User: A lone phenylalanine sits among the strand residues of this site, on a protein-serine/threonine phosphatase from Cyperoideae. I want to compare minibinder variants against it.

Target: MASMVLRHLMKVGGLLWKRKKHGEMDKSRRGVRISYGFYCVENQDGSEGSVVAQKVETDSISMRLFGVFDQQMEGLTAGHLQSHLLSSTKNLNESKVRLSTKKAIRNAYKKSKAKQGNGHRGDKNGGFATLLLSSNRKIVVASSGGYEIILCNGGTATPVGTLKSVSDLIPMPCIVHKEANKEPKEKLMITTRNLEPDTSFVILASNGIWEVLGYQEAVHLLGHIEDAQKAAECLAEEAITRLSKSNISCLIIRF

Starting binder: SLTDEQFEAFKQEILRVVRRKMQEAAEAGEDDVTVEEEYDDNDPGQIMMIMEAMLGILNMPDPEN

The two are predicted to dock like this:
């Protein structure tokens, strides 16, 4: 009796862990040829991380936006982020588009927080990783909350923003302005660099990946997998097999 | 929450500091520039600010010229 129920629960749990699989359809036609894949494991409470992959193109700008977001960002869409970026590039119109985007993000945040309000605190993941890629192979990444970005350069794992393992602190005036609304602070890393000619793929992943896999280990695991979607599945499945306790979400970008 | 003026001032300060650090990194032969910042994960408006700063950084000219 107990053994039958336990087997059934494990089978259902396995299905809950394999929620989303996506083949990518994004084929670059005007510069950098890329493919991407992602895999987000649904948590036991039904929450999940989200992924954004979007081309942003104007007469003067061609770039790609990638992001992996914690479940607190559930409800964000690529359209909201794209609309905000486009309005910022055109004329800095702090108009209806910016306000509409802020409302959408606030609603998504309220919804995600309500789902987790009775859950744990302290150990919860409000993290994200985002990457902008220009047509001339320059990247800007931002990450927080245990989400990290790793480059595979010639088979070697290169963490973004940690080549010296110590980041330079820059005093920011906005930190002072934010003190009016006392909140726990999170560490945000923003890094810019140019991709090396031998960069073959990029991993954006949640802490659920990095708490059970080393950077070089992940690069070796994926190095032989040319299909970005299969690589994302492989990485996530390995983290599941290693009994990761945190959110498992990843996005793989292949060049 | 931040006013539009405060938001723009914060973005411009990030860009100014990053531009300086990119020049210093280029003179030292370093591959990347990293800025560490604190943010409030309970304020989704800050995510939009962060992305605007990232866009600004992406559009900066190379410092080696």
């Amino acid at each position: 009796m107990a053994s039958m129920v336990l087997r059934h629960l494990m089978k259902v749990g396995g299905l809950l862990w394999k929620r989303k699989k996506h083949g990518e359809m994004d084929k670059s036609r005007r510069g950098v040829r890329i493919s991407y894949g992602f895999y987000c494991v649904e948590n036991q409470d039904g929450s999940e991380g989200s992924v954004v992959a979007q081309k942003v193109e104007t007469d003067s700008i061609s770039m790609r936006l990638f992001g992996v977001f914690d479940q607190q960002m559930e409800g964000l869409t690529a359209g909201h982020l794209q609309s905000h970026l486009l309005s910022s590039t055109k004329n800095l119109n702090e108009s209806k588009v910016r306000l509409s985007t802020k409302k959408a993000i606030r609603n998504a945040y309220k919804k995600s927080k309500a789902k987790q309000g009775n859950g744990h605190r302290g150990d919860k993941n409000g993290g994200f990783a985002t990457l902008l890629l220009s047509s001339n192979r320059k990247i800007v990444v931002a990450s927080s909350g245990g989400y990290e970005i790793i480059l595979c350069n010639g088979g070697t794992a290169t963490p973004v923003g940690t080549l010296k393992s110590v980041s330079d602190l820059i005093p920011m005036p906005c930190i002072v302005h934010k003190e009016a609304n006392k909140e726990p602070k999170e560490k945000l890393m923003i890094t810019t660099r140019n991709l090396e000619p031998d960069t073959s793929f990029v991993i954006l992943a949640s802490n659920g990946i990095w708490e059970v896999l080393g950077y070089q280990e992940a690069v070796h695991l994926l190095g032989h997998i040319e299909d970005a979607q299969k690589a994302a599945e492989c990485l996530a499945e390995e983290a599941i097999t290693r009994l990761s306790k945190s959110n498992i979400s990843c996005l793989i970008i292949r060049f | 929450s931040l006013t539009d003026e405060q938001f723009e001032a914060f973005k411009q300060e990030i860009l100014r500091v990053v531009r300086r650090k990119m020049q210093e990194a280029a003179e030292a032969g370093e591959d990347d520039v990293t800025v560490e910042e604190e943010y409030d994960d309970n304020d989704p408006g800050q995510i939009m600010m962060i992305m605007e700063a990232m866009l600004g950084i992406l559009n900066m000219p190379d410092p080696e010229n």

How does the binder sit?

Advisor: Every structure and outcome here comes from computation, with no assay behind it. The binder's strand pairs with the target strand running from E186 to T192, while its second helix lies across a largely hydrophobic surface that includes that phenylalanine, F128.

User: Does the binder swap D41→S favour or disfavour binding?

Advisor: It strongly favours predicted binding and gives a new incumbent, the best design so far. D41, in the loop after the binder's strand, presses a negative charge against target E186. The neutral serine only grazes E186, so relief from repulsion is a likely reason.

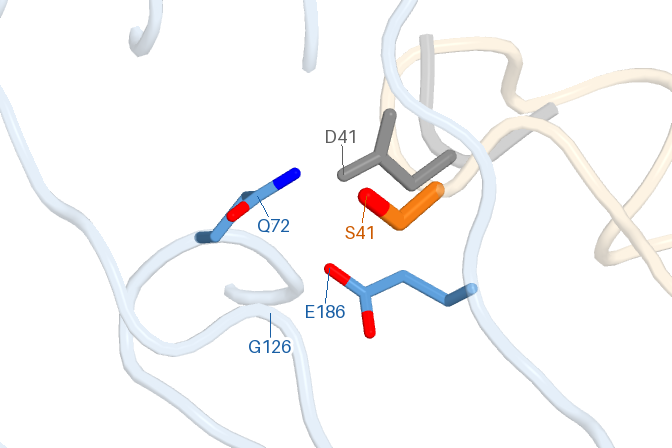
D41→S near target Q72, G126 and E186, with the old side chain gray, the new one orange and target residues blue. Throughout, dashed lines are the polar contacts of just the one model drawn; the text goes by what most predictions agree on, which may be fewer bonds.

User: How does P44→L alter the interaction?

Advisor: The modelled interaction is greatly diminished, so proline stays. P44, early in the second helix, rests against target Y109. The leucine design cannot be placed reliably; perhaps the compact, rigid ring helps start the helix and fits where a longer side chain cannot.

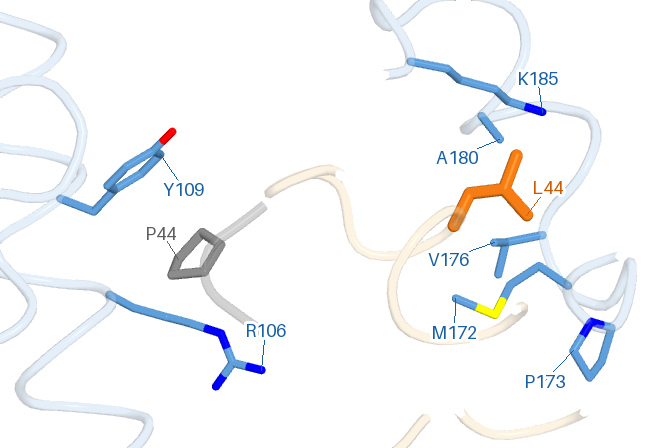
P44→L laid onto the incumbent's pose, near target R106, Y109 and P173.

User: If L58→Y were built, would it beat the incumbent?

Advisor: Probably not; it is predicted to fall far short, and leucine is kept. At the end of the second helix, L58 nestles among target M63, L132, S134, K138 and V140. Tyrosine yields no dependable pose, and may be too bulky and polar for this pocket.

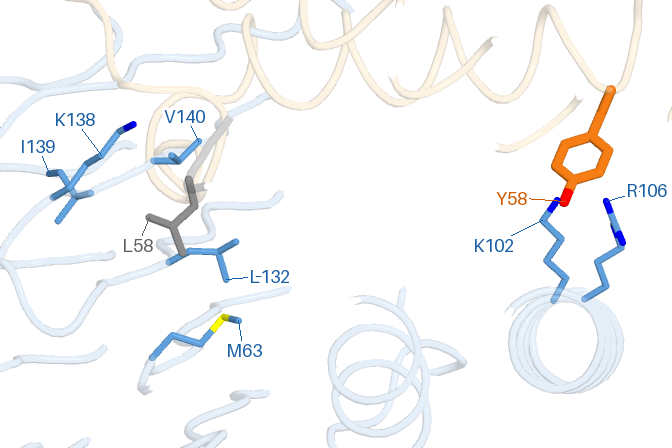
L58→Y laid onto the incumbent's pose, near target M63, L132 and V140.

User: Does T34→I make the binder stick better?

Advisor: No, predicted binding is much worse, so the swap is dropped. On the binder's strand, T34 hydrogen-bonds to target T191. Isoleucine has no hydroxyl and leans on target L163 instead, although that exchange alone may not explain so large a loss.

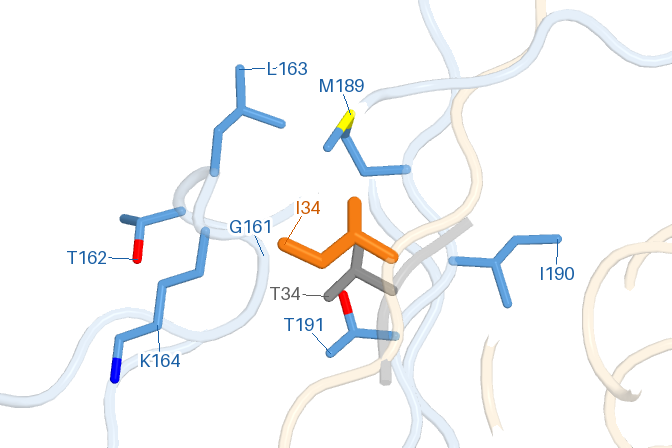
T34→I beside target L163, M189 and T191.

User: Is F7→L favourable or unfavourable?

Advisor: It is computed to be highly favourable, and joins S41 in the incumbent. In the first helix, phenylalanine only brushes target K102, and leucine only brushes R106, so the local contacts explain little. Elsewhere, binder K21 and E36 gain hydrogen bonds to the target backbone at S167 and D168, and binder D32 moves its salt bridge from R193 to K164. The smaller residue may let the binder settle differently.

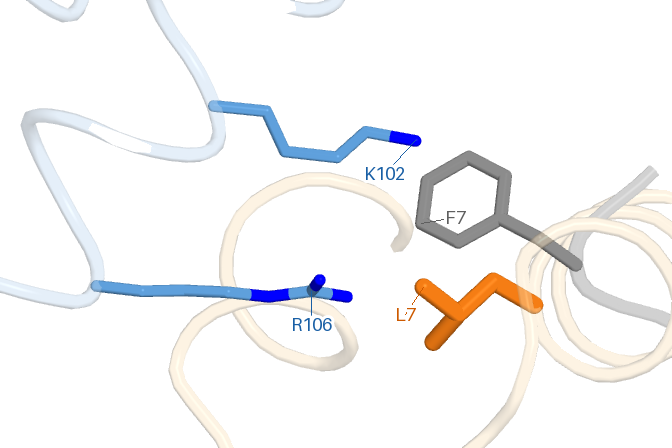
F7→L with target K102 and R106.

User: What does E38→D do to the interaction?

Advisor: It sharply weakens the predicted interaction, so glutamate remains. E38 reaches from the strand to target K185, while the aspartate design has no trustworthy pose. Since the charge is unchanged, side-chain length or aspartate's poorer fit to strands may matter.

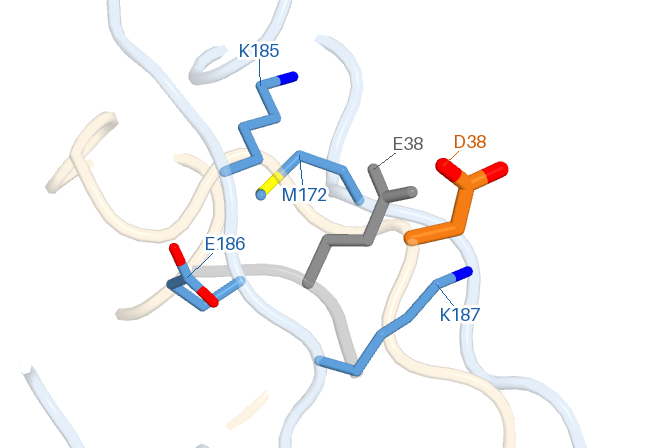
E38→D laid onto the incumbent's pose, near target M172, K185 and K187.

User: Would a design with E37→V outdo the incumbent?

Advisor: Most likely, yes: predicted binding improves, and V37 is carried forward with L7 and S41. Both residues pair their backbone with target L188. Glutamate lies against target I170 and L188, valine against I170 and I190. Binder L2 and F10 also gain contact with target P173, and binder I14 shifts from I190 to I170. Valine plausibly helps because it suits strands and removes a charge from hydrophobic surroundings.

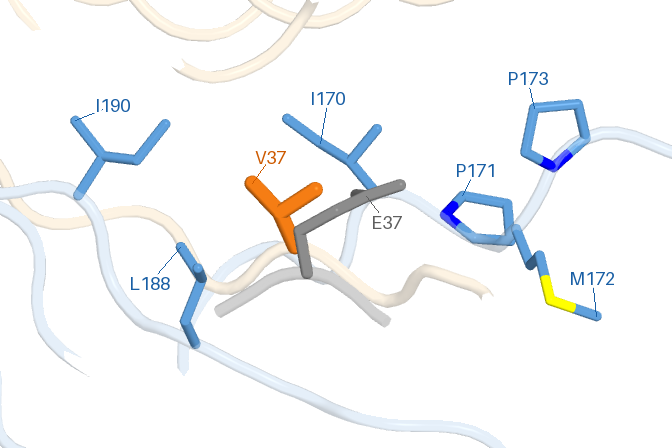
E37→V among target I170, L188 and I190.

User: Does E36→Q tighten binding?

Advisor: No, modelled binding stays roughly where it was, and E36 stays too. Glutamine preserves this strand position's contacts with target L163, L169 and K187 and its backbone bonds to D168 and I170, while also meeting M189. The charge appears dispensable.

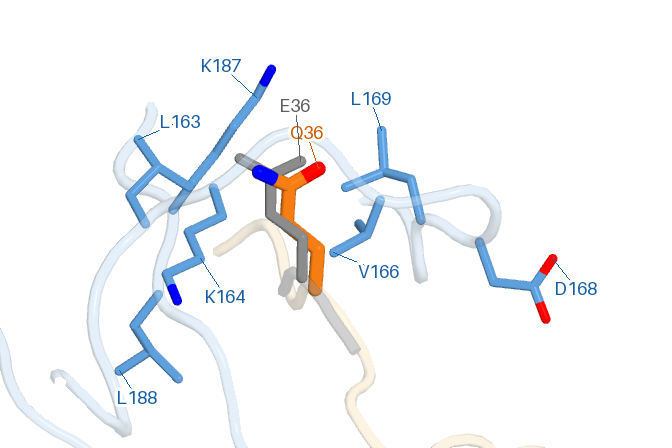
E36→Q beside target L163, D168, L169 and K187.

User: Does K21→F help or hinder binding?

Advisor: Neither, by prediction, so the incumbent stands. K21, in the first helix, forms a salt bridge with target D168. Phenylalanine gives that up and lies against S167 and D168. Either the bridge is worth little or the ring's packing compensates.

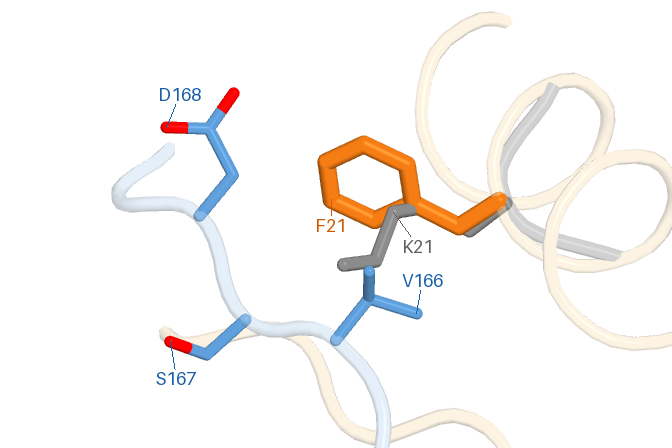
K21→F next to target S167 and D168.

User: How does L7→P change the interaction?

Advisor: The computed interaction is essentially unaltered, and leucine is retained. Where leucine skims target R106, proline contacts I105. Binder L2 and D4 gain contacts, while binder S41 and N42 lose hydrogen bonds to target Y109 and K113. Proline often disturbs helices, but here the gains and losses may cancel.

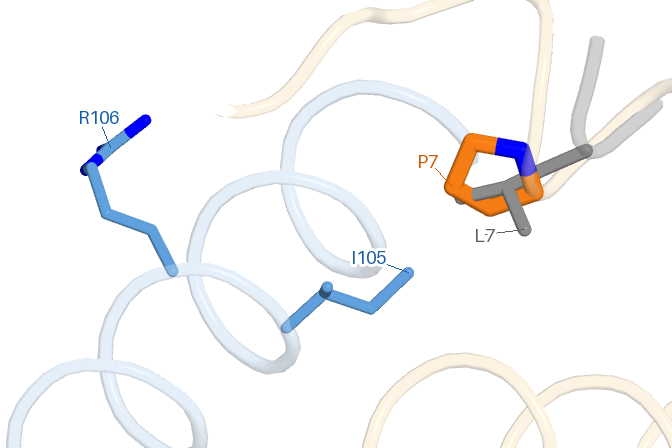
L7→P with target I105 and R106.

User: Would D31→S beat the incumbent?

Advisor: Probably not; they are expected to be even, so D31 remains. This loop aspartate sits near the like charge of target E196, whereas serine makes only glancing contact with T192, R193 and N194. Removing a repulsion may matter little when the charges are not packed together.

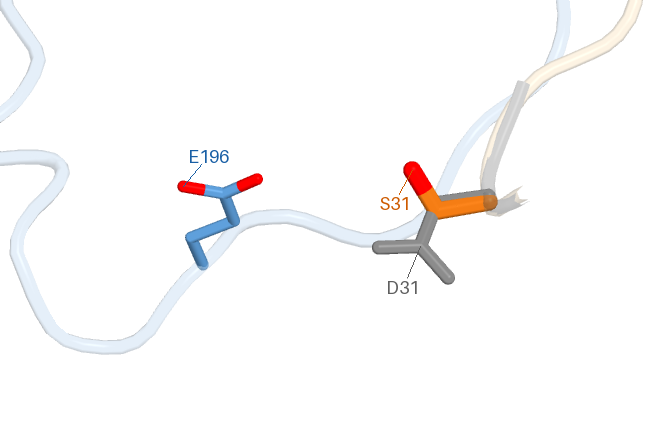
D31→S near target E196.

User: Does the binder hold on better with T34→Y?

Advisor: No, predicted binding is about level, and threonine stays. In this incumbent, T34 touches target M189 and hydrogen-bonds to T191. Tyrosine loses the bond but spreads across K164, M189 and T191. The bond therefore seems inessential, and the ring may compensate in a way isoleucine does not, though the two swaps sit in different backgrounds.

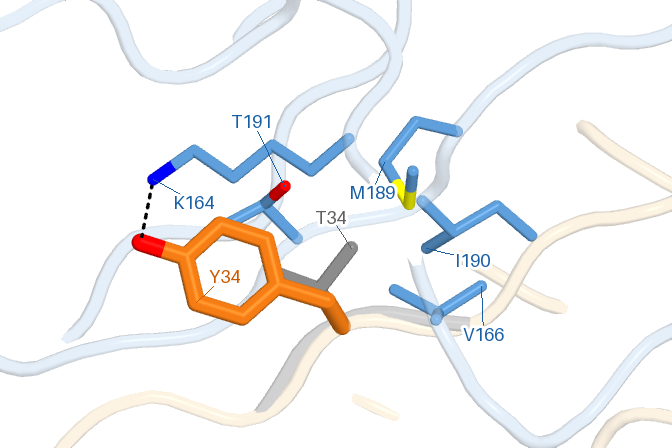
T34→Y beside target K164, M189 and T191.

User: Does E13→A favour or disfavour binding?

Advisor: It does neither in the model, leaving the incumbent in place. Glutamate and alanine alike scarcely reach target I170 from the first helix, so there is probably little to gain or lose.

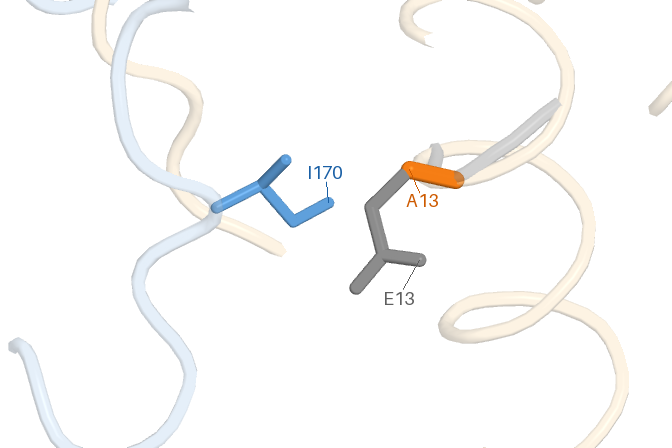
E13→A near target I170.

User: What effect does S41→N have on the interaction?

Advisor: The predicted interaction is much the same, so serine is kept. Asparagine loses serine's hydrogen bond to target N125, but retains the backbone bond to Y109 and the contacts with N125 and E186. That fits the idea that the trouble with aspartate here is its charge.

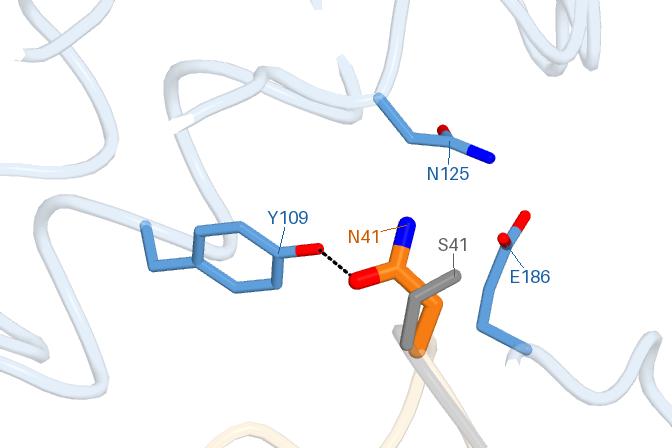
S41→N among target Y109, N125 and E186.

User: Assuming M54→N were built, would it come out ahead?

Advisor: Probably not; it is predicted to trail by a wide margin, and methionine stays. From the second helix, M54 covers target T130, L132, V140, V141 and A142. No reliable pose emerges with asparagine, which is presumably too short and polar for this mostly hydrophobic face.

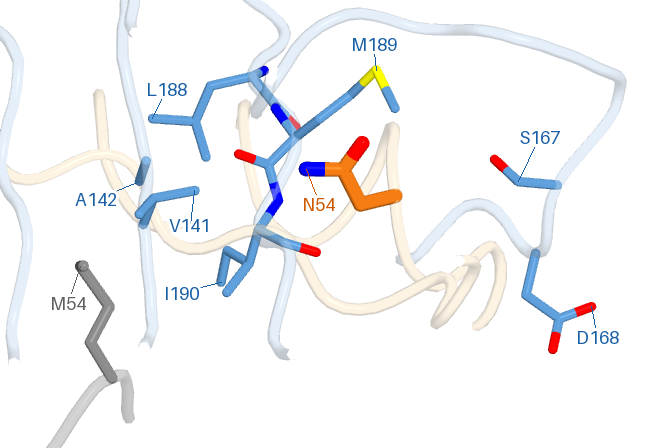
M54→N laid onto the incumbent's pose, near target V141, A142, L188 and I190.

User: Does D32→Q improve the binder's grip?

Advisor: No, computed binding hardly moves, and the incumbent holds. D32, just before the strand, rests against target R193. Glutamine adds a hydrogen bond to R193 and contact with T191, with no evident benefit.

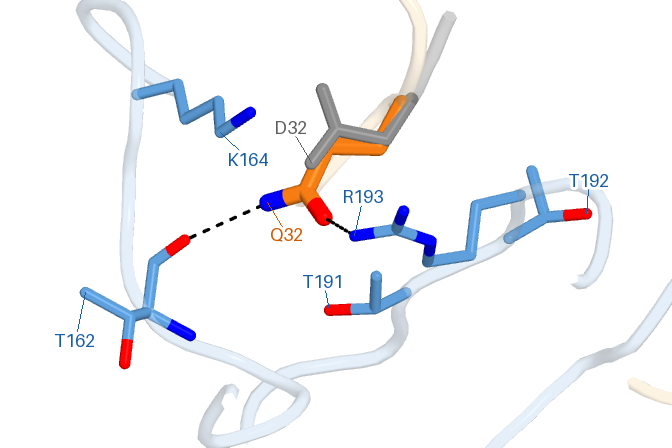
D32→Q beside target T191 and R193.

User: Which design is best overall?

Advisor: The one combining F7→L, E37→V and D41→S, which has a confidently modelled interface and is predicted to bind far better than the start.

Its sequence: SLTDEQLEAFKQEILRVVRRKMQEAAEAGEDDVTVEVEYDSNDPGQIMMIMEAMLGILNMPDPEN

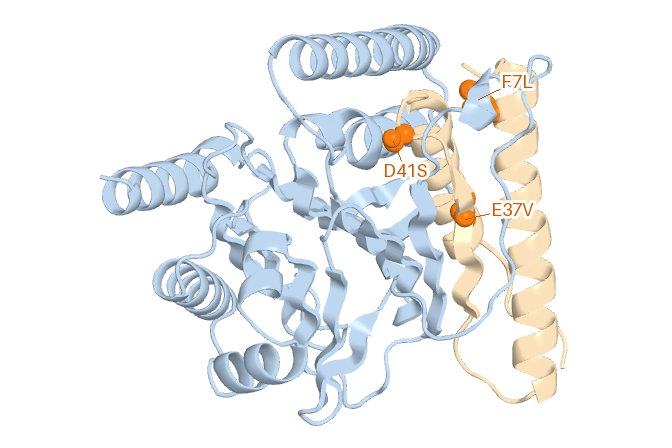
The final complex, with the target pale blue, the binder pale orange and the changed side chains L7, V37 and S41 as orange spheres.

User: So what does this target want from a binder?

Advisor: The predictions favour a paired strand beside a hydrophobic helix. Binder V33, V35, V37 and Y39 make backbone bonds along target E186 to T192, while binder E36 and E38 hold the target loop from D168 to M172. On that strand, hydrophobic valine is preferred to glutamate at 37, glutamate to the shorter aspartate at 38, and threonine or tyrosine serves at 34.

On the second helix, they favour compact P44 against target Y109, long nonpolar M54 over L132 and V140, and aliphatic L58 beside M63. Binder M51 covers target F128, though no swap probes it. Position 41 does best with a neutral polar residue next to target E186. At 7, leucine is preferred to phenylalanine, probably for indirect reasons, and proline does about as well as leucine.

The predictions argue against aspartate at 38 or 41, isoleucine at 34, leucine at 44, a short polar residue at 54 and a bulky aromatic at 58. Positions 13, 21, 31, 32 and 36 each tolerate the neutral replacement tried, without a predicted gain.